# Reading a nanobody interface on IdeR, substitution by substitution

The starting design is a nanobody that sits across beta strands and neighbouring loops of IdeR, the iron-dependent repressor and activator from Mycobacterium.

Target sequence: MGPEPGADDANLVRLTELPAGSPVAVVVRQLTEHVQGDIDLITRLKDAGVVPNARVTVETTPGGGVTIVIPGHENVTLPHEMAHAVKVEKV

Starting nanobody: QVQLQESGGGLVQAGGSLRLSCKASGIIVSDNVMTWYRQAPGKERELVALIFISGAPRTVDSVKGRFTISRDNVQNTVYLEMNNLKPEDTAVYYCNAASVDTMAQYWGQGTQVTVSS

Co-folded model of the target and the binder:
């Protein structure tokens, strides 16, 4: 099986894999299986602008929880278990 | 019980300055993402500025260079310094605290800022 476009996962990291500390800019690429099992979370993320290709600012804490900030939207905070289901690309 | 108490609003002439305060109890401001939102009549509530848990501040472009958010961890208080105020800054300003660990959010009652020309 040849290379598949969706397998560009080598450039993707989970939100929880970002270094804790100062906020960083990333691009949202995928909402994975964990989010798919939580309709209310999916809806909240979409309403906040956390959708594929969104450019966002993320702060990750040492405990693995994250804050996502998007211009023009209210910010979103996610605990570790939910944050790891969001894959992003560093800009 | 978590409470956020905003203060420092009022009537000010265009070009003037105000400093808003958000005194928190029942939470620690440095353990939460603290955000100032505003809502003008007939408009949706919009984010104005936030301070991340790390202490890094962020402001929206429309107030960049005019508004500064800061945090005093000893007094458990967040501030919004607003300079060079314009009539379009007229709104009720709300303090918000958001926990990354629980997704809990807390809101203050709001403080009115009115900027006259």
């Amino acid at each position: 099986m040849g290379p598949e476009p969706g397998a560009d996962d080598a450039n993707l990291v989970r939100l929880t894999e970002l270094p804790a500390g100062s906020p960083v800019a990333v691009v949202v690429r995928q909402l994975t299986e964990h989010v798919q099992g939580d309709i209310d979370l999916i809806t909240r993320l979409k309403d906040a602008g956390v959708v594929p290709n969104a450019r966002v600012t993320v702060e990750t804490t040492p405990g693995g929880g994250v804050t996502i900030v998007i211009p023009g939207h209210e910010n979103v905070t996610l605990p570790h278990e939910m944050a790891h289901a969001v894959k992003v690309e560093k800009v | 019980q978590v409470q956020l108490q905003e203060s420092g609003g009022g009537l000010v002439q265009a070009g003037g300055s105000l400093r808003l305060s958000c005194k928190a109890s029942g939470i620690i401001v440095s353990d939460n993402v603290m955000t100032w939102y505003r809502q003008a009549p007939g408009k949706e509530r919009e984010l104005v500025a936030l301070i991340f848990i790390s202490g890094a501040p962020r402001t929206v472009d429309s107030v960049k260079g005019r508004f500064t958010i800061s945090r005093d961890n000893v007094q458990n208080t967040v501030y919004l310094e607003m300079n060079n105020l314009k009539p379009e800054d007229t709104a009720v300003y709300y303090c918000n605290a958001a926990s990354v660990d629980t997704m809990a959010q807390y809101w203050g009652q709001g403080t009115q800022v009115t900027v006259s020309s």

Numbering is sequential along each chain, with no antibody scheme applied. CDR2 covers target Pro23, Glu59, Thr67 and Val69, while CDR3 runs past target Thr77 toward Met82. CDR1 reaches target Thr67 and Asn75, and the framework meets the target loop at Glu74 and Asn75. All structures here are computed, and every effect on binding reflects a calculated interface score rather than a measurement.

## CDR2 and CDR3 along the target strands

The first design carries Phe52Met in CDR2, and predicted affinity falls sharply. In the parent sequence, meaning the best design so far, the ring rests against target Pro23, Glu59, Thr67 and Val69. With methionine the nanobody cannot be placed reliably, so there are no new contacts to inspect. A flexible chain probably covers this broad patch less well than a flat, rigid ring.

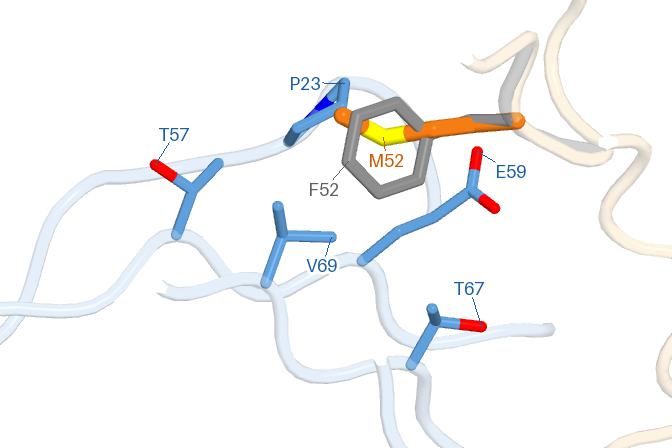
Phe52Met laid onto the parent pose, with the old side chain gray, the new one orange, and target Pro23, Thr57, Glu59, Thr67 and Val69 blue. Throughout, dashed lines are the polar contacts of just the one model drawn; the text goes by what most predictions agree on, which may be fewer bonds.

Ala98Asn, at the base of CDR3, is far inferior by the score. Alanine only grazes target Thr77, and the asparagine design has no dependable binding geometry. The amide may be too bulky for the available space.

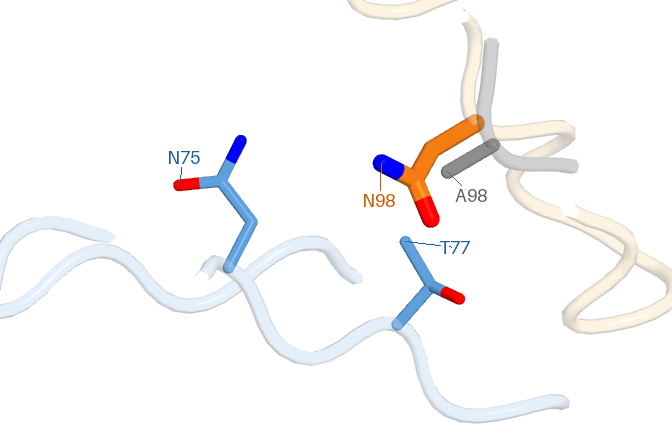
Ala98Asn beside target Asn75 and Thr77.

With Ser54Thr in CDR2, predicted affinity falls steeply. Serine hydrogen-bonds to target Glu59 through both backbone and side chain. Threonine keeps a hydroxyl yet yields no convincing complex, suggesting that its extra methyl disturbs the fit around the carboxylate.

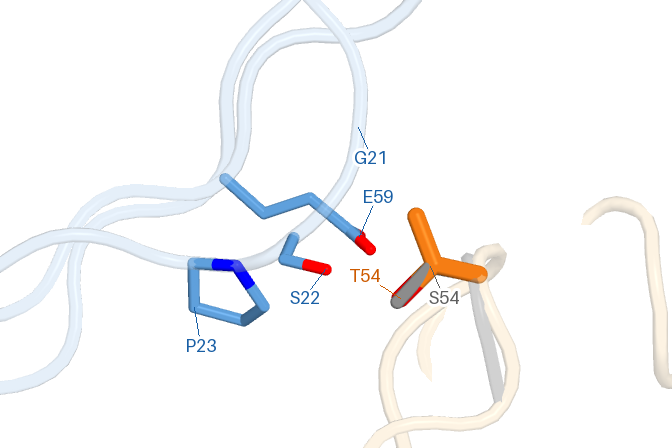
Ser54Thr laid onto the parent pose, near target Gly21, Ser22, Pro23 and Glu59.

Pairing Ser54Arg with Asp101Ile in CDR3 gives a design that is far inferior by the score. Its placement is uncertain, even though arginine could in principle pair with target Glu59. The original aspartate only brushes target Pro79, so losing the serine is the likelier cause, but this design does not separate the two.

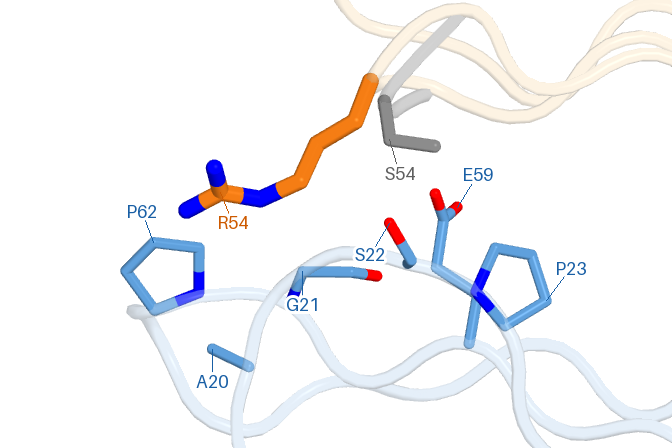
Ser54Arg laid onto the parent pose, with target residues including Pro23, Glu59 and Pro62.

Val100Ser and Met103Thr change CDR3 together, and predicted affinity falls a long way. Valine lies against target Gly65 and Thr77, while methionine nestles among target Arg44, Leu78, Pro79 and Met82. The smaller, more polar pair gives no trustworthy pose. Lost hydrophobic packing is a plausible reason, though either substitution could be responsible.

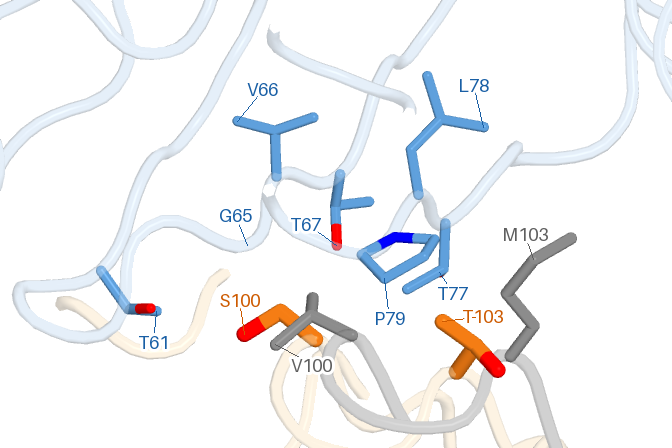
Val100Ser and Met103Thr, with target residues including Gly65, Thr77, Leu78 and Pro79.

Val100His alone is also much inferior by the score. Valine's fit against target Gly65 and Thr77 gives way to an unresolved binding mode. Packing against glycine means approaching the backbone closely, which may not suit a larger, polar ring.

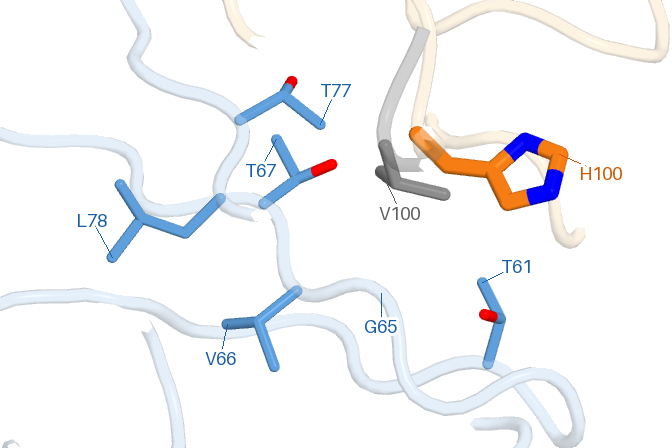
Val100His among target residues including Gly65, Val66 and Thr77.

Next door, Ser99Gly makes predicted affinity fall heavily. Serine's backbone hydrogen-bonds to target Thr77. Glycine retains those backbone atoms, but the complex is no longer predicted with confidence, perhaps because the added flexibility loosens CDR3.

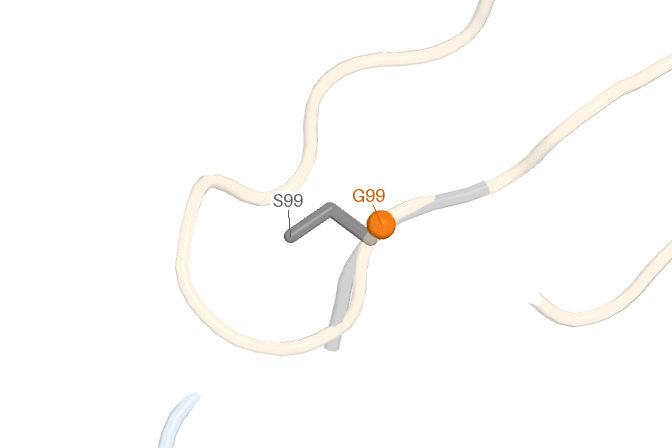
Ser99Gly, with no target residue close enough to be drawn.

Back in CDR2, Ile53Val proves far inferior by the score. Isoleucine's contact is a backbone hydrogen bond to target Glu59, which valine could also make, yet no reliable pose emerges. The contacts do not explain this loss.

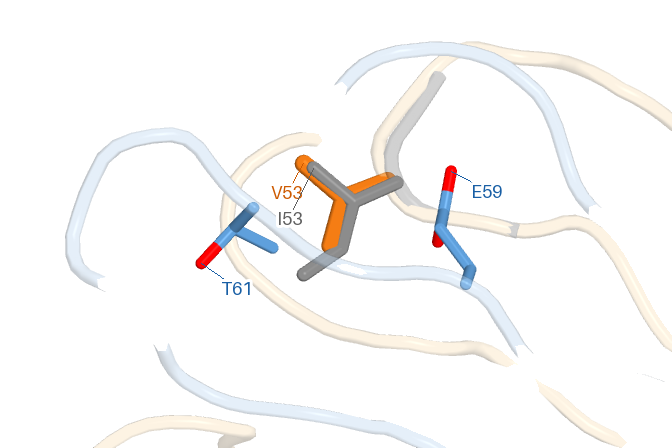
Ile53Val near target Glu59 and Thr61.

Met103Tyr in CDR3 brings a large fall in predicted affinity. Methionine can bend to fit among target Arg44, Leu78, Pro79 and Met82, whereas the tyrosine design finds no clear placement. The site may be unable to accommodate a rigid ring.

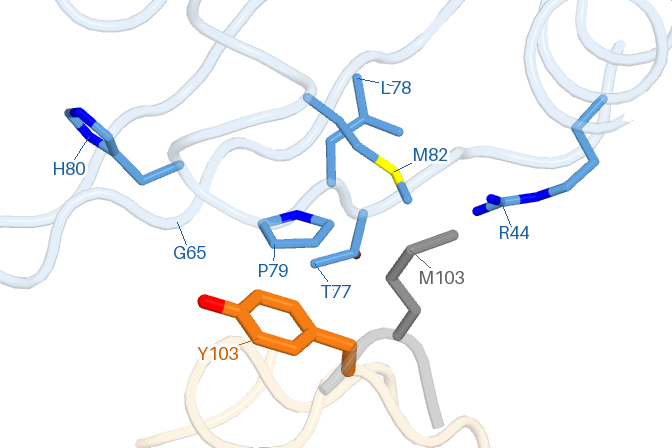
Met103Tyr, with target residues including Arg44, Leu78, Pro79 and Met82.

## The target's Pro23 edge and its Thr67–Thr77 surface

Ala56Val in CDR2 leaves predicted affinity essentially unchanged. Both side chains lean on target Pro23, so the extra bulk seems tolerated without reaching a new partner. The parent sequence keeps alanine.

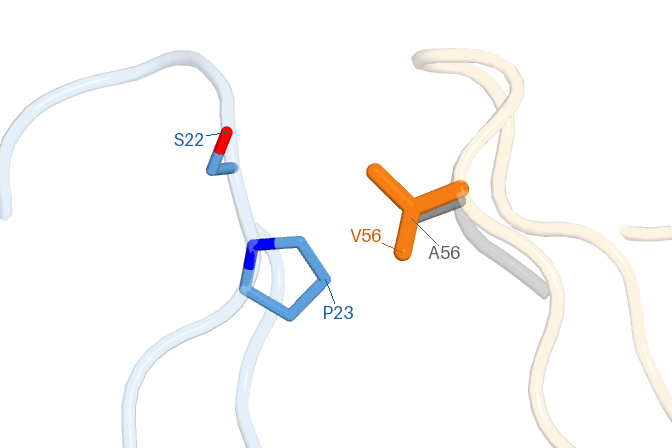
Ala56Val beside target Ser22 and Pro23.

Combining Val33Ser in CDR1 with Val100Ser in CDR3 is far inferior by the score. Binder Val33 touches target Thr67, and binder Val100 touches target Gly65 and Thr77. With both as serine, the docking becomes uncertain, possibly through loss of nonpolar contact. Val100Ser has now appeared in two poorly scoring pairs, which makes it suspect without isolating its effect.

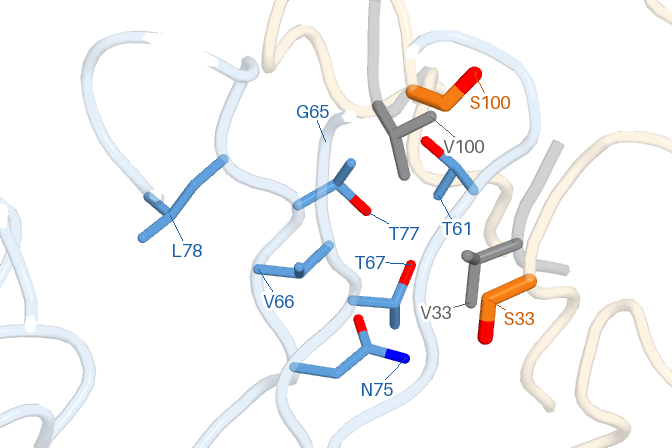
Val33Ser and Val100Ser, with target residues including Gly65, Thr67, Asn75 and Thr77.

With Val100Leu, predicted affinity again falls sharply. Leucine is hydrophobic too, but no credible arrangement replaces valine's fit on target Gly65 and Thr77. Taken with the histidine and serine designs, this suggests a need for valine's compact, branched, nonpolar shape. The parent sequence is still the starting design.

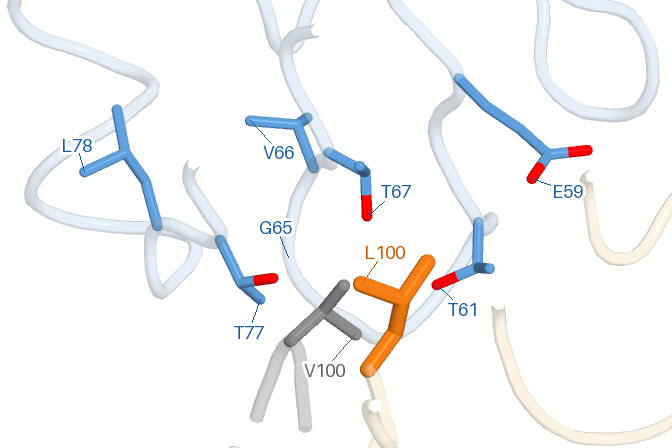
Val100Leu among target residues including Thr61, Gly65, Val66 and Thr77.

## The rim at target Pro79 and the central strands

Asp101Gln in CDR3 is superior by the score and enters the parent sequence. Glutamine, like aspartate, only skims target Pro79. The gains appear elsewhere, as binder Val33 and Ala98 now settle against target Thr77. Removing a negative charge may let the loop seat more closely on this overall acidic target.

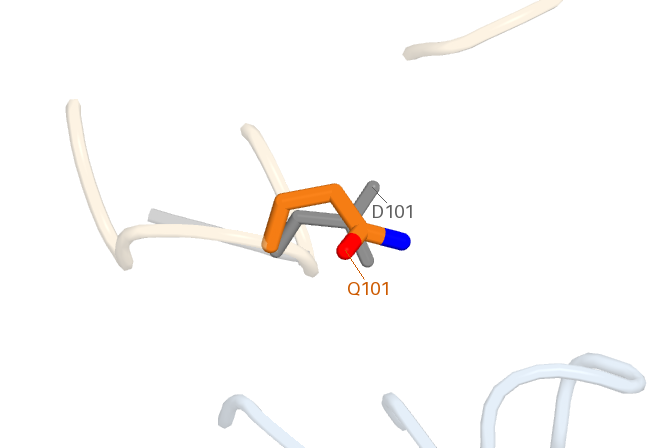
Asp101Gln, with no target residue near enough to be shown.

The next design adds Arg58Tyr in CDR2 and Ala98Ser in CDR3, and predicted affinity rises substantially. In the parent sequence, binder Arg58 lies against target Thr57 and hydrogen-bonds to it. Tyrosine instead rests on target Val69, a natural partner for an aromatic ring. Binder Ser98 preserves alanine's packing on target Thr77 and adds a hydrogen bond, so a small hydroxyl may fit where asparagine apparently does not. Meanwhile, binder Leu50 gains contact with target Asn75 as binder Leu47 loses it. Both substitutions are carried forward, and neither can be credited alone.

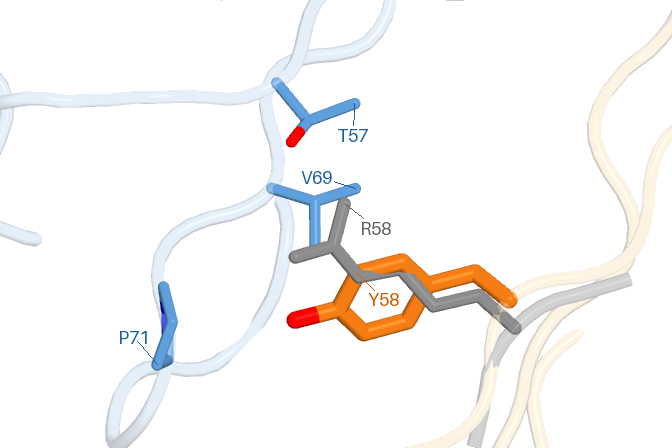
Arg58Tyr with target Thr57, Val69 and Pro71.

On that background, Val33Ala in CDR1 is superior by the score and is kept. Valine touches target Thr67 and Thr77, while alanine touches only Thr67, so the gain comes despite a lost contact. Trimming the side chain may relieve crowding where binder Ser98 meets target Thr77. The earlier Val33Ser design does not contradict this, since it also changes binder Val100.

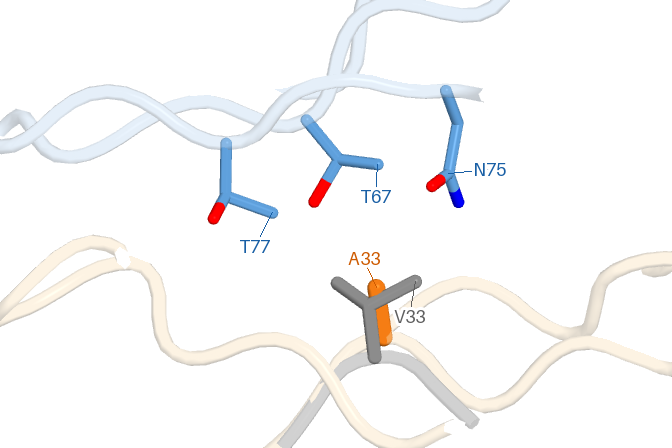
Val33Ala near target Thr67, Asn75 and Thr77.

Gln101Leu in CDR3 comes out about level by the score, and the parent sequence retains glutamine. Either residue makes only glancing contact with target Pro79. This fits the idea that losing aspartate matters more than which neutral residue replaces it, and it adds to the suspicion of Ser54Arg in the earlier pair with Asp101Ile.

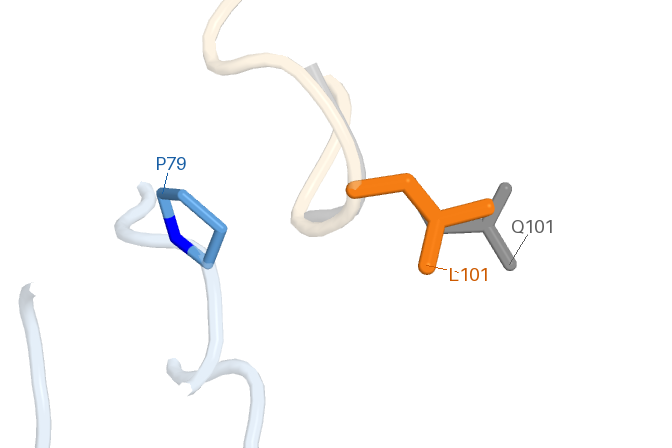
Gln101Leu beside target Pro79.

## The interface as a whole

The best design carries Val33Ala, Arg58Tyr, Ala98Ser and Asp101Gln. It is far superior to the start by the score, and its interface is predicted with confidence.

Final nanobody: QVQLQESGGGLVQAGGSLRLSCKASGIIVSDNAMTWYRQAPGKERELVALIFISGAPYTVDSVKGRFTISRDNVQNTVYLEMNNLKPEDTAVYYCNASSVQTMAQYWGQGTQVTVSS

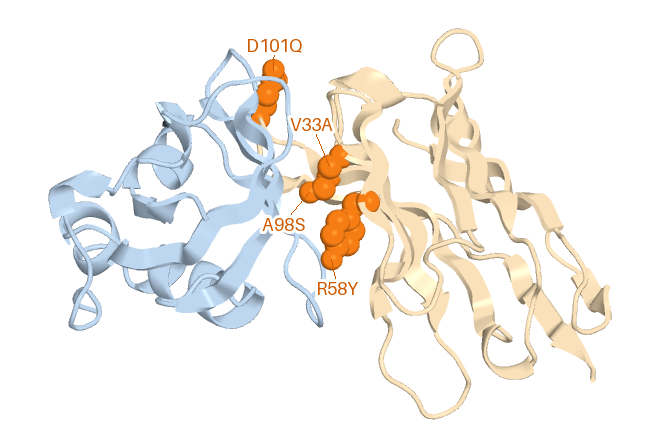
The final complex, with the target pale blue, the binder pale orange and side chains that differ from the start as orange spheres.

The predictions favor a binder that preserves its CDR2 and CDR3 anchors. In CDR2, that means aromatic Phe52 spanning target Pro23 and the strands, with Ile53 and small, unbranched Ser54 holding target Glu59. In CDR3, it means Ser99 bonding through its backbone to target Thr77, compact Val100 against target Gly65, and flexible Met103 beside target Leu78 and Met82. Binder Thr35, Tyr37 and Arg45 supply polar contacts to the target's Glu74–Asn75 loop, although no substitution tests them.

Around those anchors, the predictions favor alanine at binder position 33, an uncharged residue at 101, and tyrosine at 58 together with serine at 98. Position 56 accepts alanine or valine. They argue against asparagine at 98, glycine at 99 and reshaping the anchors, where even conservative substitutions such as Ile53Val, Ser54Thr and Val100Leu sharply lower predicted affinity.